Fitting an antibody Fv to an acidic surface of a barstar domain protein

A surface that mixes carboxylates with exposed nonpolar side chains poses a double problem: a binder must cover the nonpolar groups while replacing the hydrogen bonds that the acids lose as water is displaced. The site considered here, on a barstar (barnase inhibitor) domain-containing protein from Alphaproteobacteria, is such a surface, and the binder is an antibody Fv. Structures and binding changes alike come from a predictive model's assessment of each variant, not from measurement.

Target sequence: MSASDPLRTLGEHASVTHMKVIRLDASGWRSPEDFYSALLPQLEAPDWHGRNLNALEESLRDGDINKVEPPFKVVVKDAPSEMGDFLSEVAAVFNDVRDATRAEISFEAI

Starting design: VH: QVQLQQSGPELEKPGASVKISCKASGYGASYAIINWVKQSHGKSLEWIGLIDLSDGDTSYNQKFRGKATLTVDKSSSTAYMDLLSLTSEDSAVYFCARDSEALKMIAYWGSGTPVTVSS VL: DIELTQSPAIMSASPGEKVTMTCSASSSVKRLHWYQQKSGTSPKRWIYDTSNLFSGVPGRFSGSGSGNSYSLTISSVEAEDDATYYCQQYEDSISTFGSGTKVEIK

A model of the two together, with the target as the first chain:
Amino acid sequence: MSASDPLRTLGEHASVTHMKVIRLDASGWRSPEDFYSALLPQLEAPDWHGRNLNALEESLRDGDINKVEPPFKVVVKDAPSEMGDFLSEVAAVFNDVRDATRAEISFEAI
Amino acid sequence: QVQLQQSGPELEKPGASVKISCKASGYGASYAIINWVKQSHGKSLEWIGLIDLSDGDTSYNQKFRGKATLTVDKSSSTAYMDLLSLTSEDSAVYFCARDSEALKMIAYWGSGTPVTVSS
Amino acid sequence: DIELTQSPAIMSASPGEKVTMTCSASSSVKRLHWYQQKSGTSPKRWIYDTSNLFSGVPGRFSGSGSGNSYSLTISSVEAEDDATYYCQQYEDSISTFGSGTKVEIK
């Protein structure tokens, strides 16, 4: 049995194999409200969680708010083009949180 | 992270006015909702009111209408509270505190500004 | 205009005792929170939405209640629990703090 590089194998594959992937079907979305309605239950956020980017950034940073904790990835599929500017702002929030806290989170719109 | 920096202690005479400040910094500071809370020595916390730093909208405890006025400087993310017509009953520590947007509760506290009113 | 009345106003306890304090609202509230304040310091967030402990809050603390009647319990008090505890509600951009319960540990 050949020994694999423990650090390389653990870091790369453990991160990928333990990564929760939250997939959101955006084909029917018409406003940012639809995004929050789809995402927040998947994060197990409080029912009264604020529906704005400040609240989202806060709860991504504050580990006492949402029950789903990093690592996770959010993938938004088939969003209408008019949602593009908003989804770019969401991506920026995820990047800011990752940069500030090193939380293993990511956001992708496909 | 979220930080609130309050102005320093004030000593005033009865009948004067005082203006104290609370500067928000950290993520979302420009959209913060800032509460003001009074605590007289040995007494409970009293909510005075709040101001939304993004648009200056306010909500007041009716007890403090005419006593306290809340304003904002949006460019510096700084909330202000003016206390008018001071009496000895206004002597207290005044906290500013920021809401959690996600939890809808007061979650981030300043260190407090002591105000002393003595004749 | 909701009032929050806490009982007792002051209580003493010895280490290891169970203590319970109450928060009564003049009308039903949706969400009730708790803060701990030690002398000379700012209040600290302690329990949100009745029963959820913030990080760093010892497991001996618990909260319960609904409607207009809530309580905070410390199952086995320790010296560091010497503080004043405030309940708080927040609805429609109006906030109310309770009258406070001061816990003195002997």

Numbering is sequential along each chain. Antibody residues are labelled heavy or light, and the others belong to the target. The site includes Asn54, Ala55, Glu57 and Glu58 on a helix, and Pro46, Trp48, Asp64 and Ile65 in the flanking loops. At the start, CDR-H3 spans both regions, with CDR-H1 beside the helix and the light chain against the loops. Each trial applies script-chosen mutations to the template, the best design so far.

Trial 1 makes heavy Glu101Phe in CDR-H3, where the glutamate rests against target Ala55 and its backbone hydrogen-bonds to Glu58. As a result, predicted affinity decreases, and the template stands. The phenylalanine keeps both contacts and also reaches Asn54, so the contacts do not readily explain the loss.

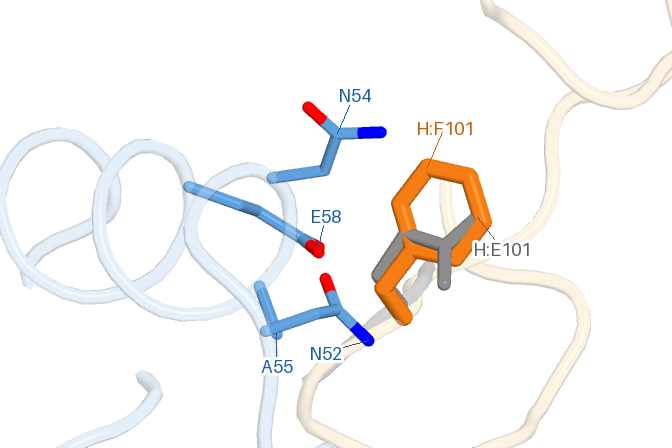
Heavy Glu101Phe, with the old side chain in gray, the new one in orange, and target Asn52, Asn54, Ala55 and Glu58 in blue. Each close-up shows one of several predicted models, with close polar atoms joined by dashes; the discussion ignores those that don't recur across predictions.

Trial 2 combines heavy Ser100Arg with light Tyr48Phe and Phe54His. The CDR-H3 serine hydrogen-bonds to target Glu58, the framework tyrosine grazes Asp64 and Ile65, and the CDR-L2 phenylalanine lies against Asp64. If tested, this variant should come out far behind the template. The model cannot place it reliably. Arginine complements an acid in charge but may be too long for the serine's space, although the three effects cannot be separated.

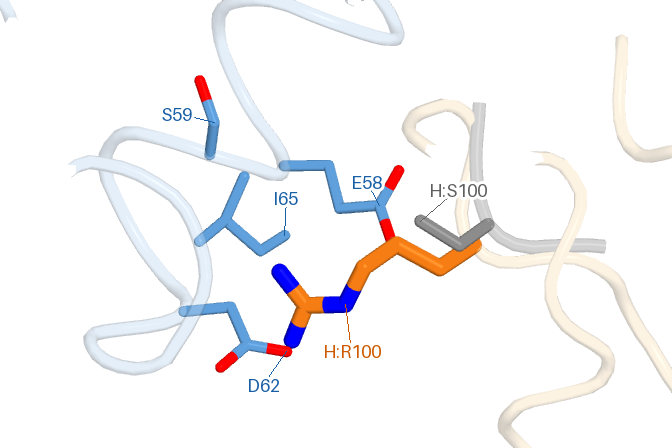
Heavy Ser100Arg, laid onto the template's pose, with target Glu58, Ser59, Asp62 and Ile65.

Trial 3 introduces heavy Ser100Ala and Glu101Lys with light Asp49Pro. The two heavy residues engage target Glu58 and Ala55, while the CDR-L2 aspartate touches target Trp48. The variant shows much poorer predicted binding and has no dependable pose. Alanine lacks the hydroxyl that bonds to Glu58, and proline restricts the backbone; either could outweigh any attraction between lysine and the acidic surface.

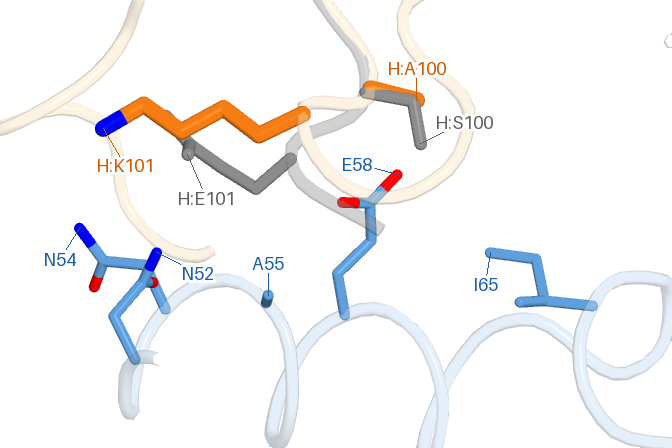
Heavy Glu101Lys and Ser100Ala, laid onto the template's pose, with target Asn52, Asn54, Ala55, Glu58 and Ile65.

Trial 4, light Phe54Tyr, adds a hydroxyl to the ring lying against target Asp64. Predicted affinity roughly holds, and the mutation is not carried forward. Tyrosine covers the same residue, while light Arg45 loses its salt bridge to Asp64. The hydroxyl appears to bring no net benefit.

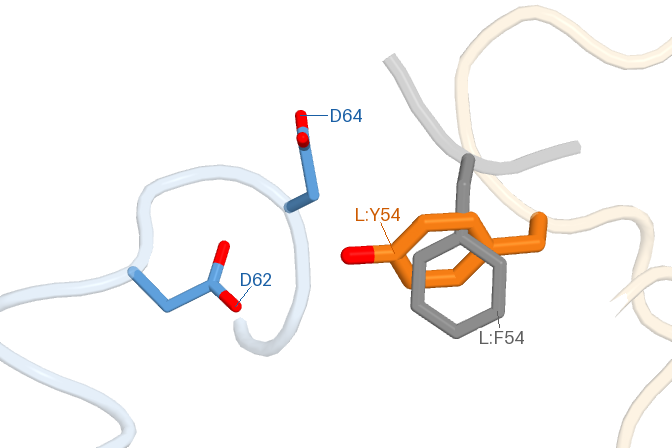
Light Phe54Tyr with target Asp62 and Asp64.

Trial 5 joins heavy Tyr31Asp to light Arg31His and Ser95Tyr. The CDR-H1 tyrosine contacts target Asn54, the CDR-L1 arginine leans on target Trp48, and the CDR-L3 serine has no steady partner. The combination should come out about level with the template, which is retained. The histidine keeps the tryptophan contact and hydrogen-bonds to Asp47, the aspartate only brushes Asn54, and the new tyrosine stays unengaged. Heavy Glu101 gains hydrogen bonds to Gly50 and Asn52, and light Tyr90 meets target Trp48, so added contacts need not mean stronger predicted binding.

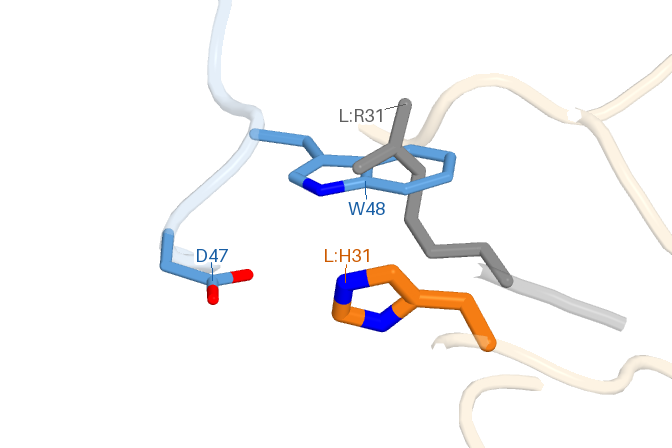
Light Arg31His with target Asp47 and Trp48.

Trial 6 makes heavy Tyr27Lys and Glu101Phe with light Arg31His and Tyr48Trp. Heavy Tyr27, in CDR-H1, lies across target Glu58 and Arg61, and heavy Glu101 meets Ala55 and Glu58. Light Arg31 touches target Trp48, and light Tyr48 skims Asp64 and Ile65. The variant shows better predicted binding and becomes the template.

The lysine forms salt bridges with target Glu57 and Asp96. The new tryptophan covers target Pro46, Trp48 and Ile65 and hydrogen-bonds to the Asp64 backbone. The phenylalanine spans Asn54, Ala55 and Glu58, and the histidine stays against target Trp48. Nearby, heavy Arg98 pairs with Glu58 and heavy Ala102 gains contacts with Ala55 and the Gly50 backbone, while heavy Tyr31 draws back from Asn54. Charge pairing and fuller nonpolar burial plausibly explain the gain, but no single mutation can be credited, and heavy Glu101Phe alone was unfavorable.

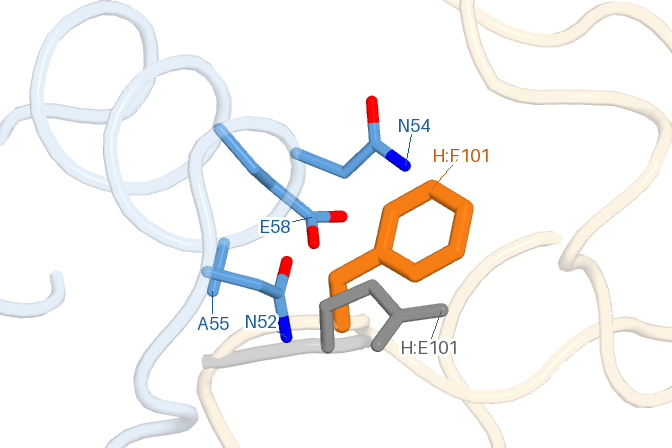
Heavy Glu101Phe with target Asn52, Asn54, Ala55 and Glu58.

Trial 7 makes heavy Ala102Gly, Leu103Ile and Tyr108Leu in CDR-H3, with light Ser55Arg in CDR-L2. The alanine sits against target His49, Ala55 and Ile65, and the leucine against Trp48 and Ile65. The tyrosine hydrogen-bonds to Glu58, and the serine's backbone to Asp64. As a result of these mutations, predicted affinity falls sharply. No reliable complex emerges, perhaps because losing a methyl group and a hydrogen-bond donor loosens the center of the interface.

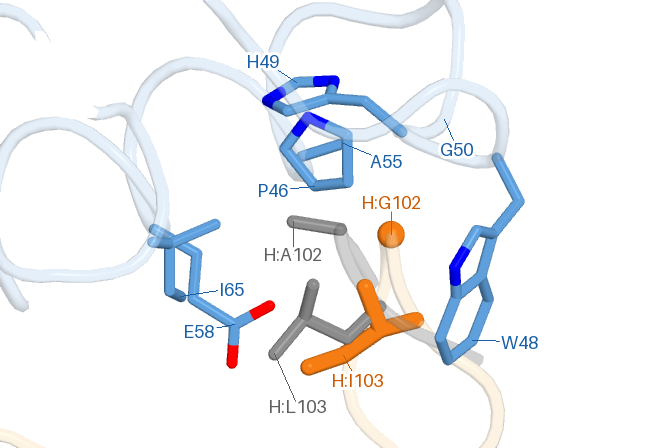
Heavy Ala102Gly and Leu103Ile with target Pro46, Trp48, His49, Gly50, Ala55, Glu58 and Ile65.

Trial 8, heavy Lys104Met, removes the charge from a CDR-H3 side chain lying on target Trp48. If tested, it should fall far behind the template. Methionine still touches that ring, but light Trp48 loses contact with target Ile65. Neighboring packing may be disturbed in this template, though that hardly accounts for so large a loss.

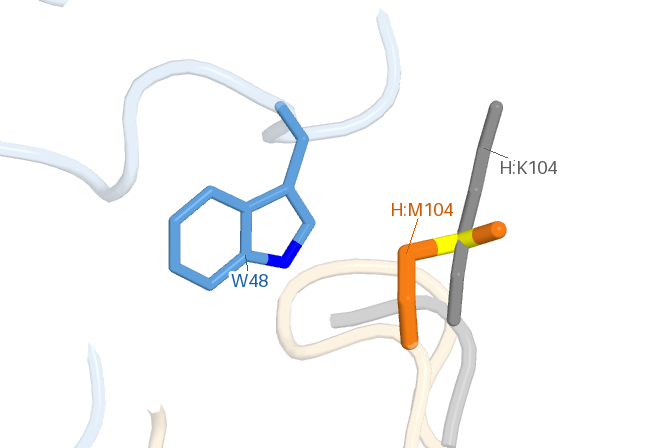
Heavy Lys104Met with target Trp48.

Trial 9 makes heavy Ser100Lys, replacing the hydroxyl that bonds to target Glu58. The variant shows much poorer predicted binding, and its placement is uncertain. Here the loss belongs to one mutation. The likely reading is that this position needs a short polar group, and that opposite charge cannot compensate for excess length.

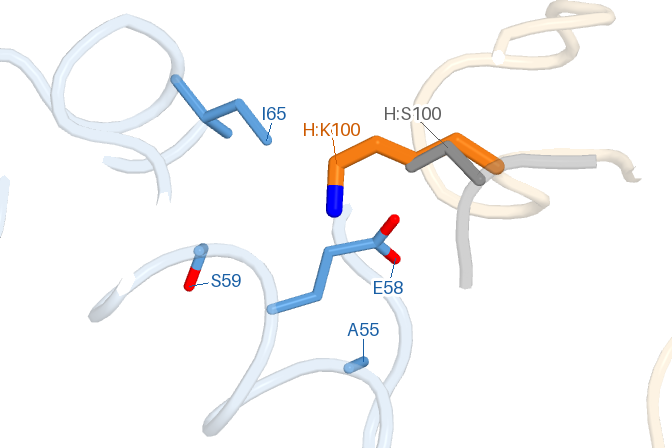
Heavy Ser100Lys, laid onto the template's pose, with target Ala55, Glu58, Ser59 and Ile65.

Trial 10 combines heavy Gly28Thr and Phe101Tyr with light Phe54Pro. The CDR-H1 glycine just reaches target Asn54, heavy Phe101 covers Asn54, Ala55 and Glu58, and light Phe54 rests on Asp64. Predicted affinity drops steeply, and the model settles on no clear arrangement. Replacing glycine and introducing proline both restrict backbone conformation and may distort the loops, although the added hydroxyl could also contribute.

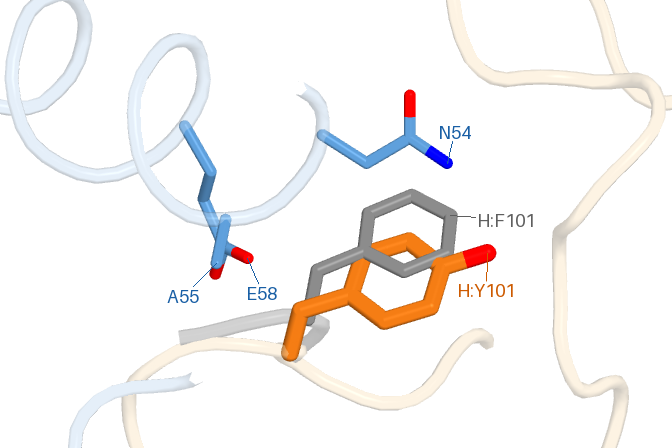
Heavy Phe101Tyr with target Asn54, Ala55 and Glu58.

Trial 11, heavy Asp99Asn, exchanges an acid for an amide at a CDR-H3 position with no lasting target contact. The variant should come out ahead of the template, and it takes that role. The asparagine makes no steady contact either, so direct interactions do not explain the gain. Removing a negative charge may ease repulsion from the acidic site, or may favor the loop's bound shape.

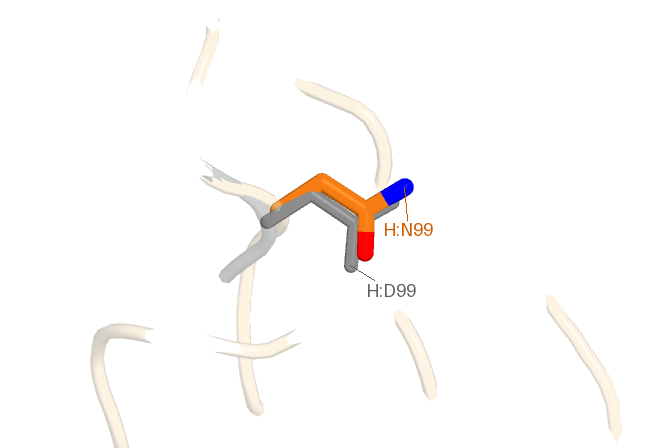
Heavy Asp99Asn, with no target residue close enough to be drawn.

Trial 12 makes heavy Lys27Tyr, Tyr31Asp and Asp55Asn with light Ser95Phe. The lysine pairs with target Glu57 and Asp96, the tyrosine grazes Asn54, and the other two, in CDR-H2 and CDR-L3, lack steady partners. The variant shows far poorer predicted binding. The restored heavy Tyr27 touches Glu57 and Glu58 but cannot form salt bridges. Heavy Asp31 bonds to Asn54 and heavy Lys104 settles on target Trp48, while heavy Phe101 loses its packing against Glu58 and heavy Ala102 its bond to Gly50. The missing charge pairs are a plausible cause, though not an isolated one.

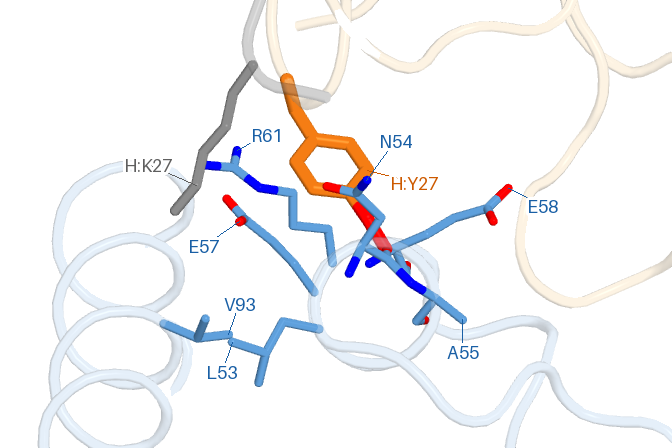
Heavy Lys27Tyr with target Leu53, Asn54, Ala55, Glu57, Glu58, Arg61 and Val93.

Trial 13 combines heavy Ala102Met and Lys104Tyr with light Trp48His and Leu53His. The alanine fits against target His49 and Ala55, and the lysine skims target Trp48 and Gly50. Light Trp48 covers the nonpolar patch around Ile65, and the CDR-L2 leucine brushes Asp64. As a result of these mutations, predicted affinity decreases greatly, leaving no trustworthy pose. Methionine may crowd a close backbone approach, while histidine offers less nonpolar surface than tryptophan.

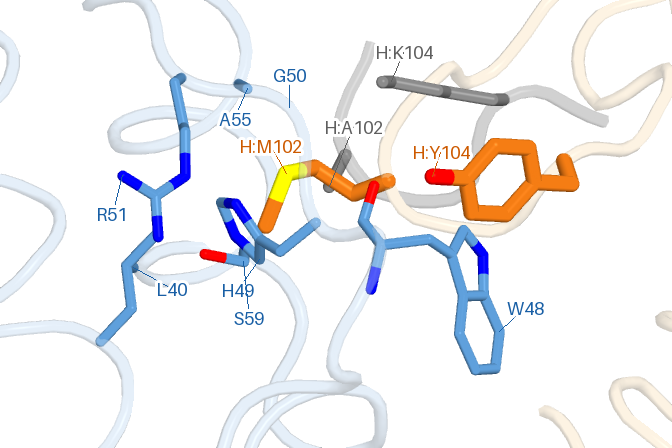
Heavy Ala102Met and Lys104Tyr, laid onto the template's pose, with target Leu40, Trp48, His49, Gly50, Arg51, Ala55 and Ser59.

Trial 14 makes heavy Ser100Met and Leu103Tyr with light Ser55Arg. The heavy serine bonds to target Glu58, the leucine touches Ile65 and shares a backbone hydrogen bond with target Trp48, and the light serine bonds to Asp64. If tested, the variant should trail the template by a wide margin. It cannot be positioned with confidence. Losing the hydroxyl at heavy position 100 is again suspect, but all three replacements add bulk.

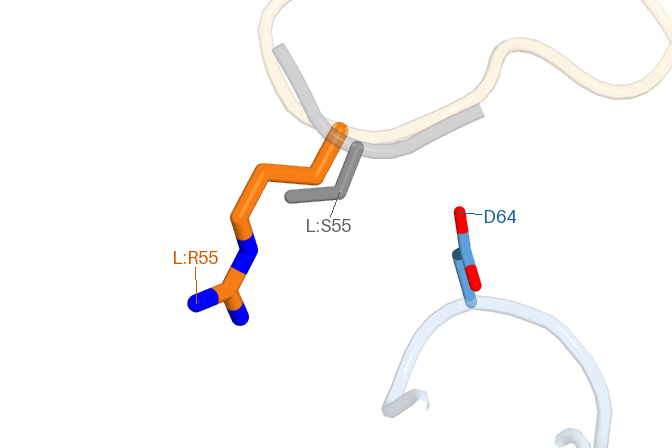
Light Ser55Arg, laid onto the template's pose, with target Asp64.

Trial 15 makes heavy Leu103Ile with light Trp48Tyr and Phe54Tyr. The leucine and tryptophan both contact target Trp48 and Ile65, the latter also reaching Pro46 and Asp64, while the phenylalanine only grazes Asp64. The variant shows much weaker predicted binding. Isoleucine lies against target Pro46 and Trp48, leaving Ile65. Light Tyr48 bonds to the Asp64 and Ile65 backbones but no longer covers target Pro46 or Trp48, and light Tyr54 rests on Asp64. Heavy Tyr108 loses its hydrogen bond to Glu58. Shape seems to matter even among chemically similar side chains.

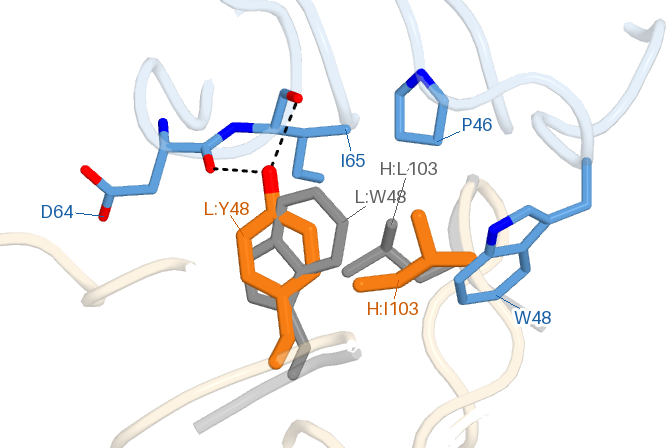
Light Trp48Tyr and heavy Leu103Ile with target Pro46, Trp48, Asp64 and Ile65.

Trial 16, heavy Ala107Gly, removes a methyl group from a CDR-H3 residue with no steady target contact. Predicted affinity falls sharply, and the pose becomes uncertain. No direct contact explains this; glycine's flexibility may leave the loop less able to hold its binding conformation.

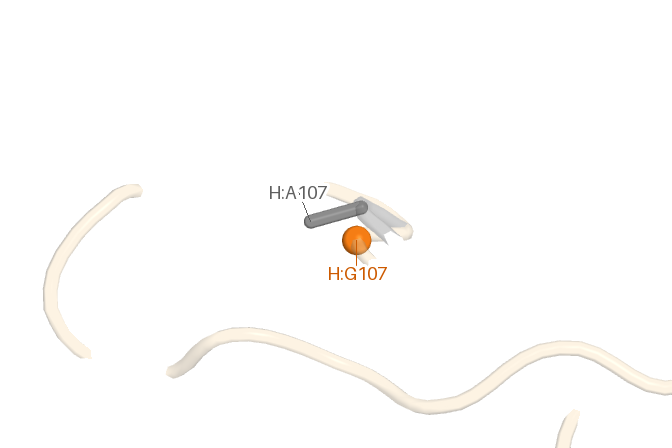
Heavy Ala107Gly, laid onto the template's pose, with no target residue close enough to be drawn.

Trial 17 makes heavy Leu103Phe, at the residue that touches target Ile65 and shares a backbone hydrogen bond with target Trp48. The variant should come out far behind the template. The ring contacts target Pro46, Trp48 and Ile65, and heavy Lys104 and light His33 also meet that tryptophan. However, the backbone bond disappears and heavy Ala102 leaves Ala55, suggesting that the larger side chain unseats the loop.

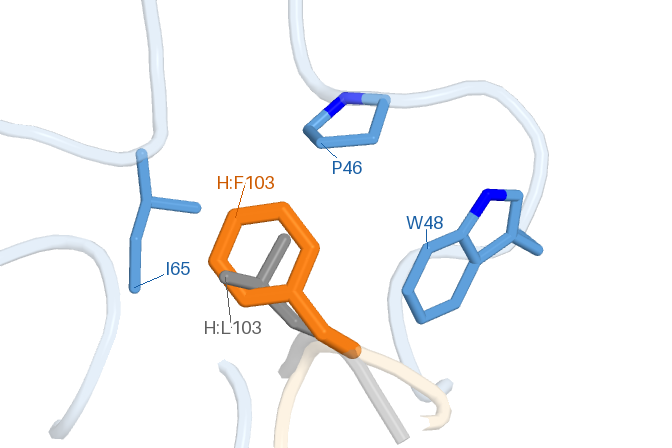
Heavy Leu103Phe with target Pro46, Trp48 and Ile65.

Trial 18 combines heavy Tyr31Asp and Lys104Met with light Thr50Ala. The tyrosine brushes target Asn54, the lysine only skims target Trp48 and Gly50, and the CDR-L2 threonine has no steady partner. The variant shows better predicted binding and becomes the template. The aspartate hydrogen-bonds to Asn54, the methionine lies on target Trp48, and the alanine remains unengaged. Heavy Tyr108 loses its packing against Glu58, and light Trp48 its bond to Asp64. Both heavy mutations have appeared in variants that brought no gain, so their value probably depends on context, perhaps on heavy Asn99 or light Ala50.

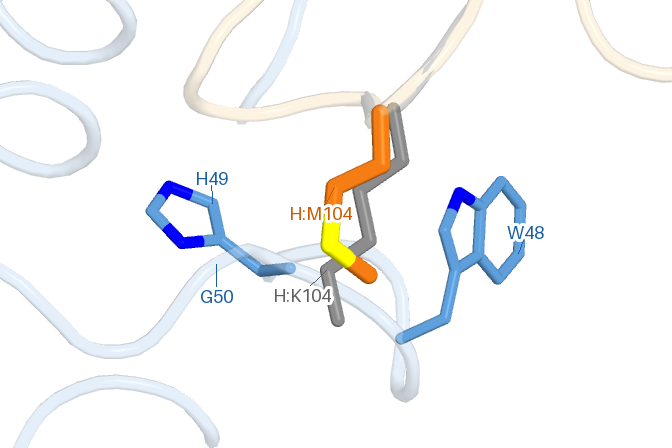
Heavy Lys104Met with target Trp48, His49 and Gly50.

This design is the best overall, with a confidently modelled interface and far better predicted binding than the start. It carries heavy Tyr27Lys, Tyr31Asp, Asp99Asn, Glu101Phe and Lys104Met, and light Arg31His, Tyr48Trp and Thr50Ala.

Final design: VH: QVQLQQSGPELEKPGASVKISCKASGKGASDAIINWVKQSHGKSLEWIGLIDLSDGDTSYNQKFRGKATLTVDKSSSTAYMDLLSLTSEDSAVYFCARNSFALMMIAYWGSGTPVTVSS VL: DIELTQSPAIMSASPGEKVTMTCSASSSVKHLHWYQQKSGTSPKRWIWDASNLFSGVPGRFSGSGSGNSYSLTISSVEAEDDATYYCQQYEDSISTFGSGTKVEIK

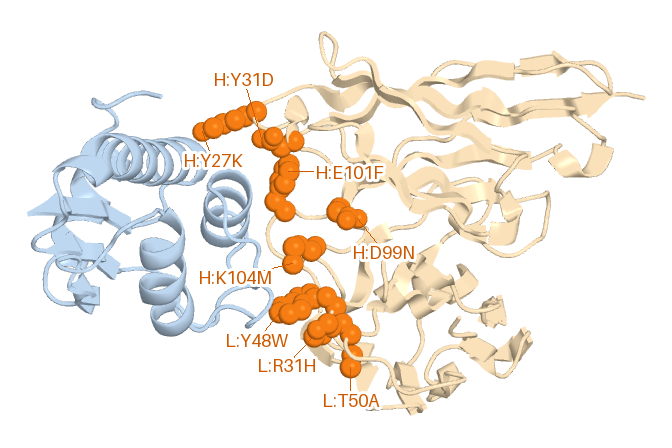
The final complex, with the target in pale blue, the binder in pale orange, and side chains that differ from the start as orange spheres.

The predictions favor a binder that meets each acid with a partner of suitable reach: a lysine at heavy 27 for target Glu57 and Asp96, the hydroxyls of heavy Ser100 and Tyr108 for Glu58, and the backbone of light Ser55 for Asp64. They favor a closely seated CDR-H3, with a small alanine at heavy 102 against target His49 and Ala55 and a leucine at heavy 103 against Ile65. Away from direct contact, asparagine is preferred to aspartate at heavy 99, and alanine to glycine at heavy 107.

In the best design, the broad ring of light Trp48 covers target Pro46, Trp48 and Ile65, with light His31, light Asp49 and heavy Met104 also surrounding the target tryptophan, while heavy Phe101 and Asp31 meet the helix. The new residues among these are supported only in combination, and the phenylalanine and methionine are each unfavorable when introduced alone. The predictions argue against long side chains at heavy 100, even positive ones, and against aromatic bulk at heavy 103. Less certainly, they discourage resizing heavy 102 or placing proline in CDR-L2.